# Editing a minibinder against an SprT-like protease

The site on this SprT-like protease poses a mixed chemical problem. It presents a β-strand edge, aromatic rings and many charged side chains. A binder must fit against all three while giving new partners to the polar groups it pulls out of water.

Target sequence: MSARLIRVSSRATGERREVRVWVYDTLAEMRAAGTRFNGHDFSNAGGITQQYSRVRTDTDGRRIAHASTIIVRICRQRLGTTVVVHEMNHAAVSIYGSSLRGNELAIDVLDNANETLAYLQSDLTGALVRRLHDLGYYESEQR

Starting binder, 83 residues: MERFRLTARVFRDNPRGEPVLVPGADVTVDLDAEDPQDAVNGLLDYISRVTIDRADKIEIVVTNLNSGKVYEIVLTKVRPPRN

The two are predicted to dock like this:
Amino acid sequence: MSARLIRVSSRATGERREVRVWVYDTLAEMRAAGTRFNGHDFSNAGGITQQYSRVRTDTDGRRIAHASTIIVRICRQRLGTTVVVHEMNHAAVSIYGSSLRGNELAIDVLDNANETLAYLQSDLTGALVRRLHDLGYYESEQR
Amino acid sequence: MERFRLTARVFRDNPRGEPVLVPGADVTVDLDAEDPQDAVNGLLDYISRVTIDRADKIEIVVTNLNSGKVYEIVLTKVRPPRN
């Protein structure tokens, strides 16, 4: 099984938030990896986005939430705009949701801070497309 | 850059939703990183590819080998992945 790791990030929430994108050679490899790693059936997925929360315990025993970890799986056989935008939207929503304070109402945030989500989406998608392009995933003969 | 040792224990939820340690899935990695969170990112690159079957919770002890300082970091699956 062969896969390449691409890391993309955005500072739209104030601090740099990174997304780990694994690019597999085939749909079957991507689906098998995602199914094994998650224990969830992804046999029909075009891409997979997973989030883990991250909590550190300090020396006083207090728990401190940190930026969540986001893992995206896509494959060489389906790198069209729809899949790339779809998975980066999942990642952007995850980053945005984890940046909210606990009692903020979703409608108030979306009405007043939707530019943050928009920039997360555009930053992550743009970075991923650029990296995929530079690595030759979109063309047979580019250099 | 400092040297870190990370020891990870992997848990899967049983049918009642309780995390159960997966025997034999322990991971120990030594790596260079700027801080403990950066070290955890390096560990995740190693394990997220396909190294460990299903992981609902990952408990990580991070030791800075230069200072001896120890950190505990827990990763918990937020919910089933999206497609």

All structures and binding changes here are computed, not measured in the lab. Each mutant is made from the current lead, initially the starting binder, and compared with it. Edits are always to the binder, and residues of the protease are marked "target".

## N41Q

Is N41Q predicted to strengthen or weaken the complex? It weakens it greatly. N41, in the binder's first helix, hydrogen-bonds to target R54. Glutamine carries the same amide one carbon farther out, which may spoil that geometry, but the mutant has no reliable pose to examine.

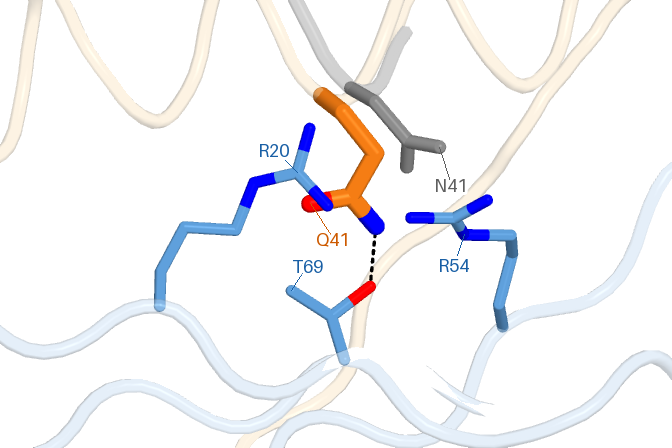
N41Q near target R20, R54 and T69, with the old side chain gray, the new one orange and target residues blue. These views use one predicted model apiece and draw its polar contacts as dashes; the description keeps to bonds found in a majority of the models.

## D45E

Is D45E likely to harm binding? Yes, the predicted harm is severe. D45, a turn farther along the helix, forms salt bridges with target R7 and R20. Glutamate keeps the charge, yet no convincing complex emerges, suggesting that the acid's reach matters too.

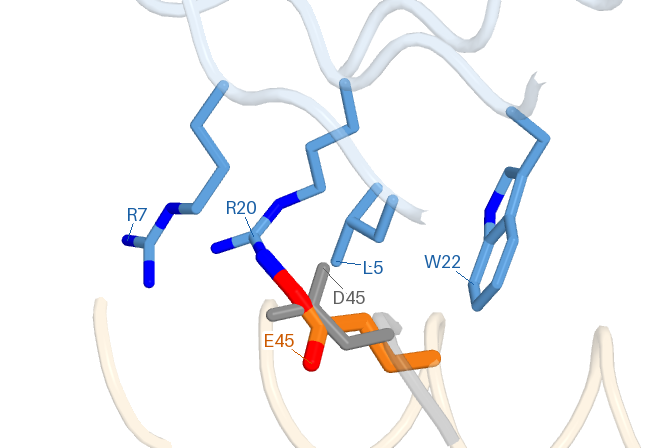
D45E beside target L5, R7, R20 and W22.

## A55L + K77Y

Is A55L + K77Y predicted to improve on the current lead? No, it is a long step backward. Loop residue A55 hydrogen-bonds through its backbone to target Y52, and K77, on the fifth strand, rests against that tyrosine. Two bulkier residues may crowd it, though without a dependable pose this is conjecture.

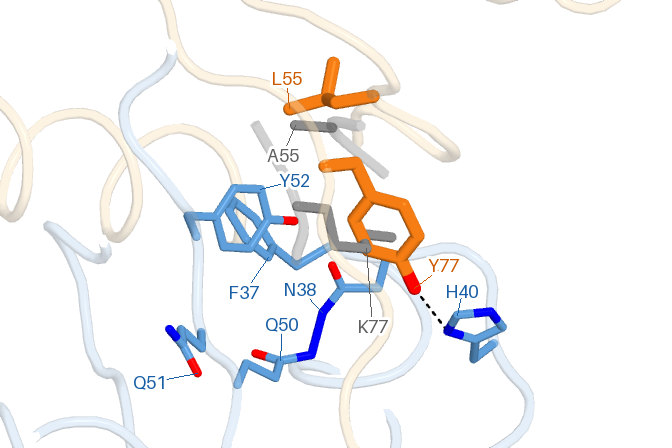
A55L + K77Y around target F37, N38 and Y52.

## N41D + E72S

How does N41D + E72S fare in the prediction? It outperforms the current lead and takes its place. Where N41 makes a hydrogen bond, the similarly sized D41 forms salt bridges with target R20 and R54, despite lying near the like charge of target E18. On the fifth strand, S72 keeps the backbone pairing that E72 has with target T57. The new bridges are a plausible cause, but neither edit is tested alone.

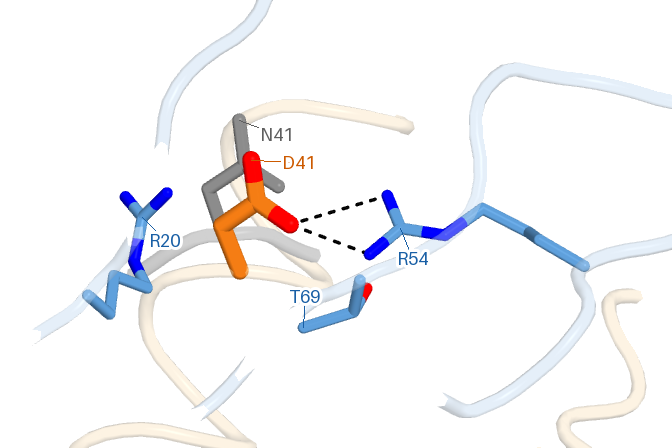
N41D among target R20, R54 and T69.

## R54D

How does R54D compare with the current lead in predicted affinity? It falls short. Binder R54, in the second helix, shares a backbone hydrogen bond with target R36 and lies against target N38 and G39. Aspartate trades these for packing and a salt bridge with target R36. The binder shifts, and its Q37 and S48 lose hydrogen bonds to target H66 and R73. One new charge pair apparently cannot repay those losses.

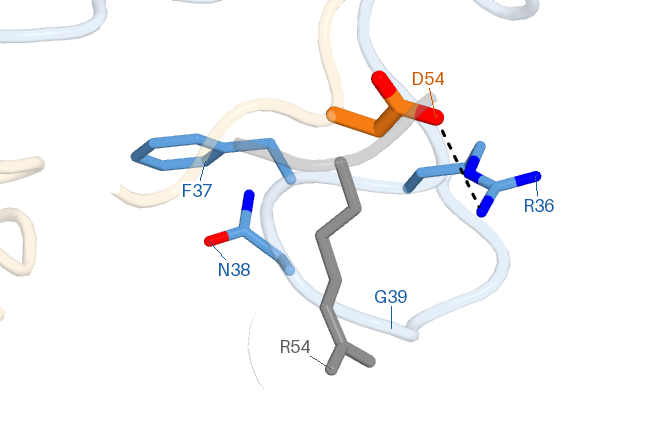
R54D beside target R36, F37, N38 and G39.

## Q37P + D45W

Does Q37P + D45W strengthen or weaken the modelled complex? It weakens it sharply, and no trustworthy pose remains. In the current lead, first-helix Q37 hydrogen-bonds to target R54 and H66, while D45 touches target L5 and pairs with target R20. Proline lacks glutamine's side-chain amide, and tryptophan replaces a small acid with a large neutral ring. Either could be responsible.

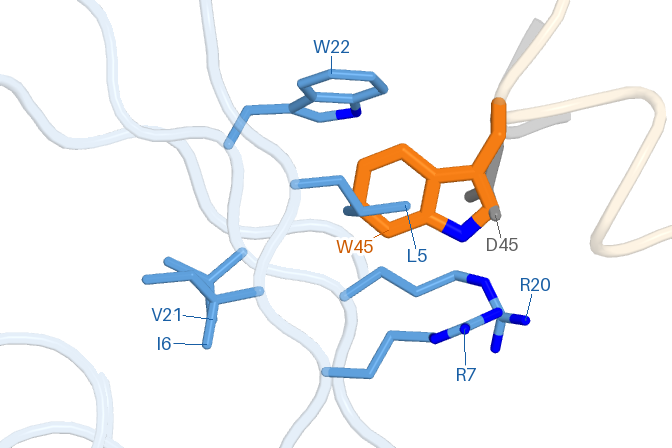
D45W, laid onto the earlier design's pose, near target L5, R7, R20 and W22.

## D45A + K77L

Is D45A + K77L expected to hurt binding? Yes, badly. Alanine cannot keep the salt bridge from D45 to target R20, and leucine cannot make the side-chain hydrogen bond that K77 now offers the backbone of target N38. No credible pose results, and the two losses cannot be separated.

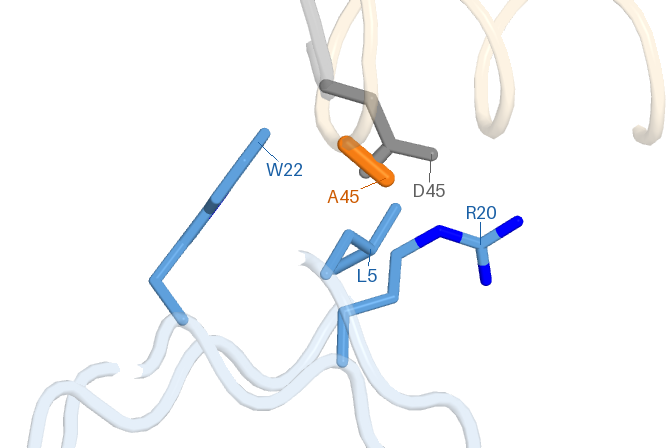
D45A, laid onto the earlier design's pose, near target L5, R20 and W22.

## L44D + R54T

Is L44D + R54T a predicted improvement? No, it is a major setback. In the first helix, D44 exchanges leucine's packing on target T69 for a salt bridge with target R20. Binder T54 only grazes target R36, giving up the arginine's backbone bond and packing. As the pose moves, Q37, D41 and D45 also lose contacts. Again, an added salt bridge does not guarantee a gain.

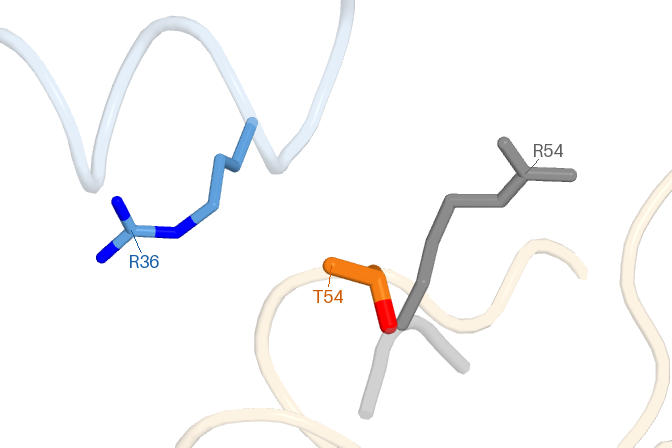
R54T near target R36, with the old binder laid onto the new pose.

## Q37D + R49E

What is the predicted effect of Q37D + R49E? The mutant beats the current lead and replaces it. D37 gives up target H66 but turns a hydrogen bond with target R54 into a salt bridge. In the second helix, R49 only leans on target W22. E49 keeps that contact, packs against and hydrogen-bonds to target Y24, and forms salt bridges with target R36 and R73.

The binder settles differently: E34 and D38 gain salt bridges to target R11 and R16, while D41 loses target R20 and L44 leaves target T69. Both new acids seem suited to their arginine neighbours, though the credit cannot be divided.

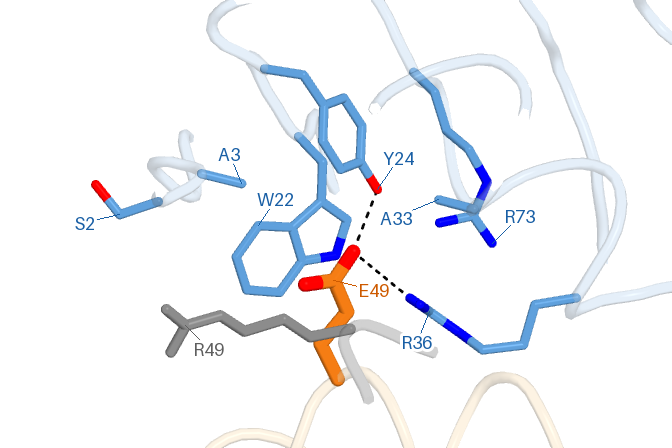
R49E among target W22, Y24, R36 and R73.

## D37N + L75V

How does the expected affinity of D37N + L75V compare? It falls far below the current lead's. N37 keeps the backbone hydrogen bond to target R54 but loses the salt bridge. On the fifth strand, V75 still touches target Y52 and R54, with one carbon fewer than leucine. Lost charge, looser packing or both could explain the drop.

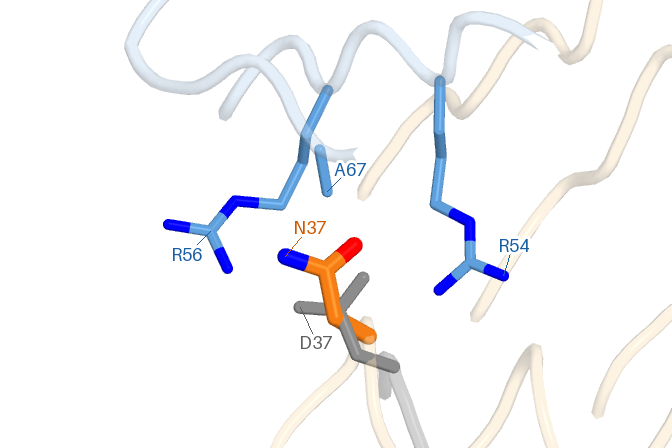
D37N beside target R54, R56 and A67.

## P36K + E49S

Does P36K + E49S tighten or loosen predicted binding? It loosens it considerably. P36, in the first helix, hardly reaches target R56, whereas K36 presses a like charge against it. S49 retains only target W22, losing the tyrosine and both arginines that E49 engages. The binder moves, recovering its earlier contacts with target R20 and T69 but breaking its bridges to target R11 and R16.

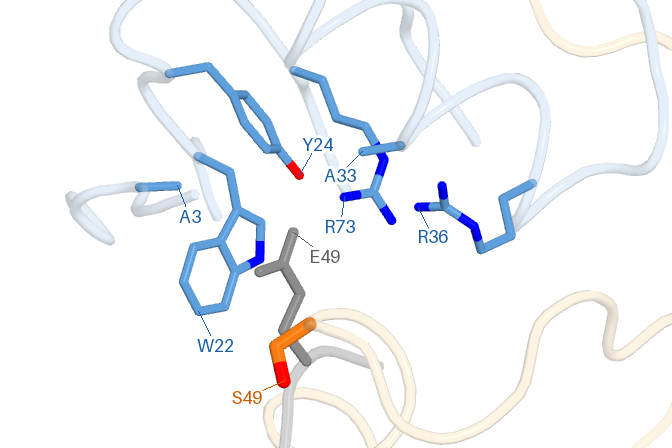
E49S near target W22, Y24, R36 and R73.

## P36K + E49K

Is P36K + E49K likely to be harmful? Yes, a large loss is predicted. K36 again meets target R56, and the pose shifts similarly. K49 touches target W22 but cannot replace an acid between arginines. Since this mutant and the previous one share P36K, neither shows the cost of losing E49 alone.

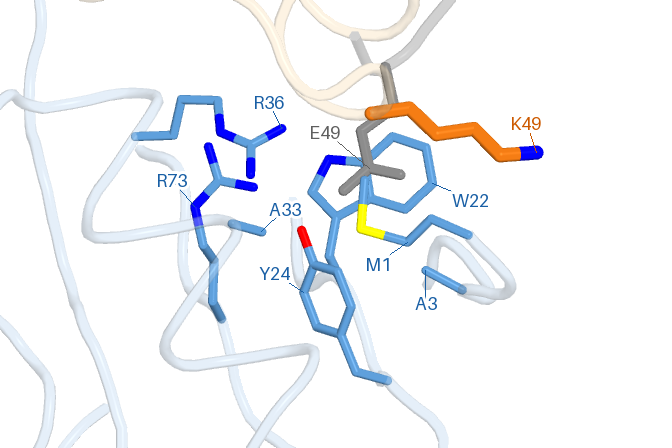
E49K near target W22, Y24, R36 and R73.

## D53V + R54K

Is D53V + R54K predicted to be an advance? No, it is much worse. D53, in the second helix, forms salt bridges with target R36 and R73, while valine only brushes target R36 and F37. Binder K54 keeps arginine's charge but moves from target R36 to G39, and the shifted binder loses its bridges to target R11 and R16. Removing the acid is a plausible, though unisolated, cause.

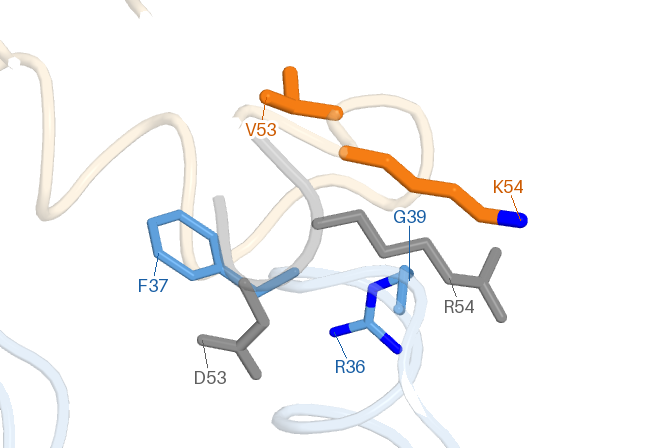
D53V + R54K near target R36, F37 and G39, with the old binder laid onto the new pose.

## K77M

How does K77M perform in the prediction? It underperforms the current lead by a wide margin. K77 lies against target F37 and Y52 and hydrogen-bonds to the backbone of target F37. Methionine packs against target N38 and Y52 but has no amino group to make that bond. The pose shifts away from target R11 and R16, suggesting that lysine helps seat the whole binder.

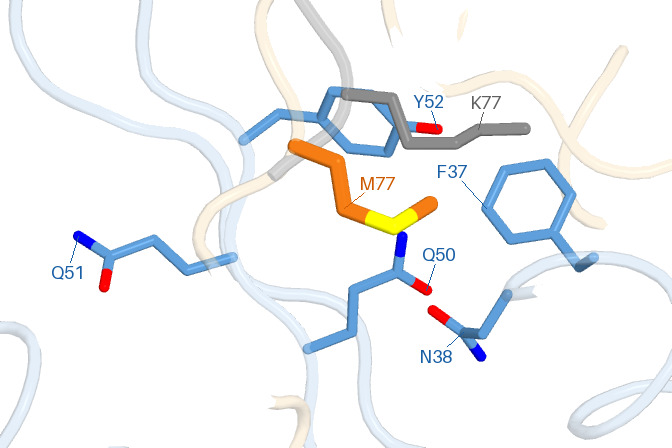
K77M among target F37, N38 and Y52.

## V50D

How does V50D compare in predicted affinity? It closely matches the current lead, which stays. Second-helix V50 packs against target R36, whereas aspartate scarcely touches it and forms no salt bridge. E49 also loses its bridge to target R36 and its packing on target Y24, so these particular contacts appear dispensable.

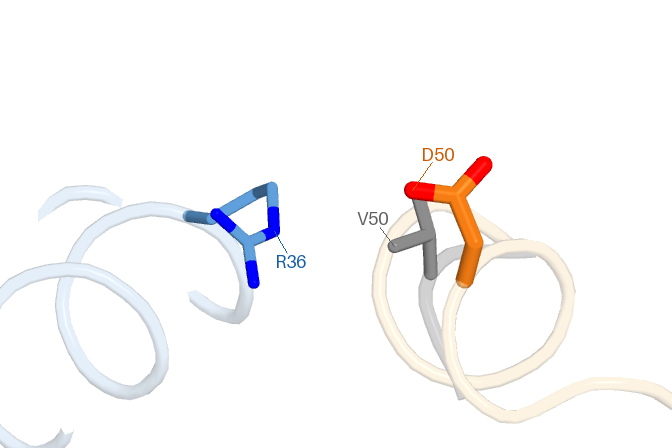
V50D beside target R36.

## R16D

Does R16D strengthen or weaken the computed complex? It does neither, and is not kept. Binder position 16 sits in a loop with no lasting target contact as either residue. Reversing a charge away from the interface appears to matter little.

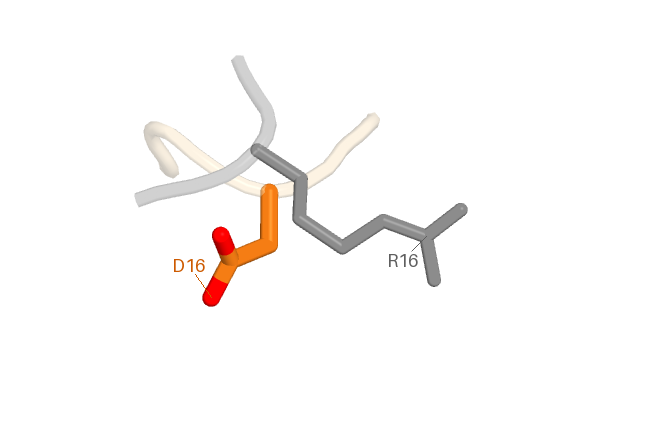
R16D, with no target residue close enough to be drawn.

## S72V + K77R

Is S72V + K77R likely to damage binding? Yes, the predicted damage is heavy. V72 preserves the backbone pairing with target T57. R77 keeps the bond to the backbone of target F37 and adds hydrogen bonds to target N38 and Y52, but no longer packs on target F37. The contacts do not readily explain so large a drop, and either edit may contribute.

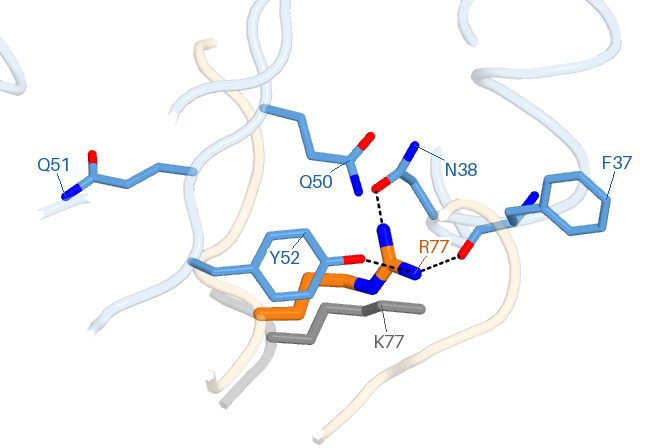
K77R among target F37, N38 and Y52.

## D45Q + E49K

Is D45Q + E49K expected to improve on the current lead? No, it is a step backward. Q45 replaces salt bridges to target R7 and R20 with a hydrogen bond and packing on target R7. K49 keeps only target W22, and binder V50, D53 and R54 stop packing on target R36. Removing acids from two arginine patches probably accounts for the decline.

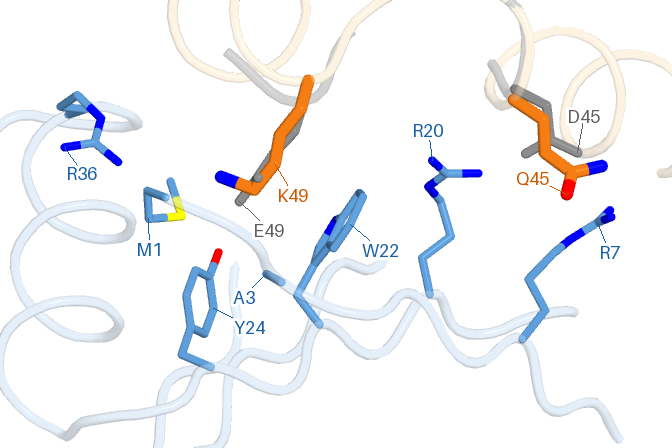
D45Q + E49K near target R7, R20, W22, Y24 and R36.

## I73F

What does the prediction make of I73F? It outperforms the current lead and succeeds it. On the fifth strand, isoleucine and phenylalanine both pack against target R54 and R56, so no new partner explains the gain. A flat ring may cover the arginines better, perhaps through cation–π interactions.

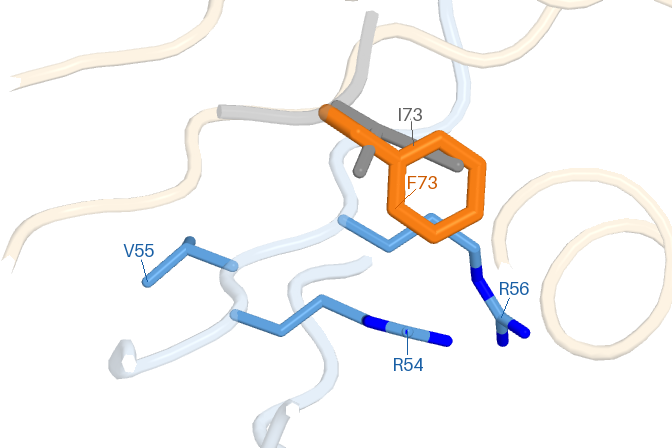
I73F beside target R54, V55 and R56.

## What this target wants from a binder

The best design carries Q37D + N41D + R49E + E72S + I73F. It has a confidently modelled interface and is predicted to bind far better than the starting binder.

Final sequence: MERFRLTARVFRDNPRGEPVLVPGADVTVDLDAEDPDDAVDGLLDYISEVTIDRADKIEIVVTNLNSGKVYSFVLTKVRPPRN

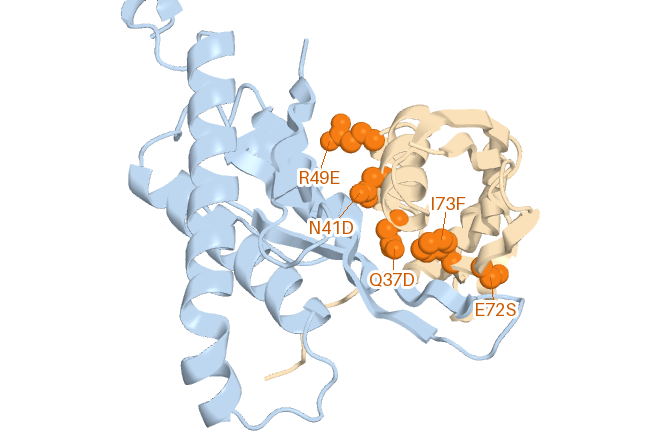
The final complex, with the target pale blue, the binder pale orange and side chains that differ from the start as orange spheres.

The predictions favor a strand-to-strand join flanked by well-placed acids. The backbones of binder V70, S72, V74, T76 and V78 pair with target T59, T57, V55, S53 and Q51. Between them, an aromatic ring at 73 suits target R54 and R56, and L75 packs against target Y52 and R54. Lysine at 77, bonded to the backbone of target F37, is preferred over every replacement tried, although only methionine is tested alone.

On the binder's helices, the favored acids are D37 and D41 at target R54, D45 at target R7 and R20, and E49 and D53 at target R36 and R73. Most of this evidence comes from paired edits, so the pattern is firmer than any single assignment.

The predictions argue against lengthening the side chains at 41 and 45, removing these acids, adding bulk around target Y52, placing lysine beside target R56, or replacing binder R54. Nor do they reward negative charge everywhere: acids at 16 and 50 gain nothing, and mutants with one at 44 or 54 lose ground. An acid appears to help when it reaches an arginine while the rest of the binder stays well seated.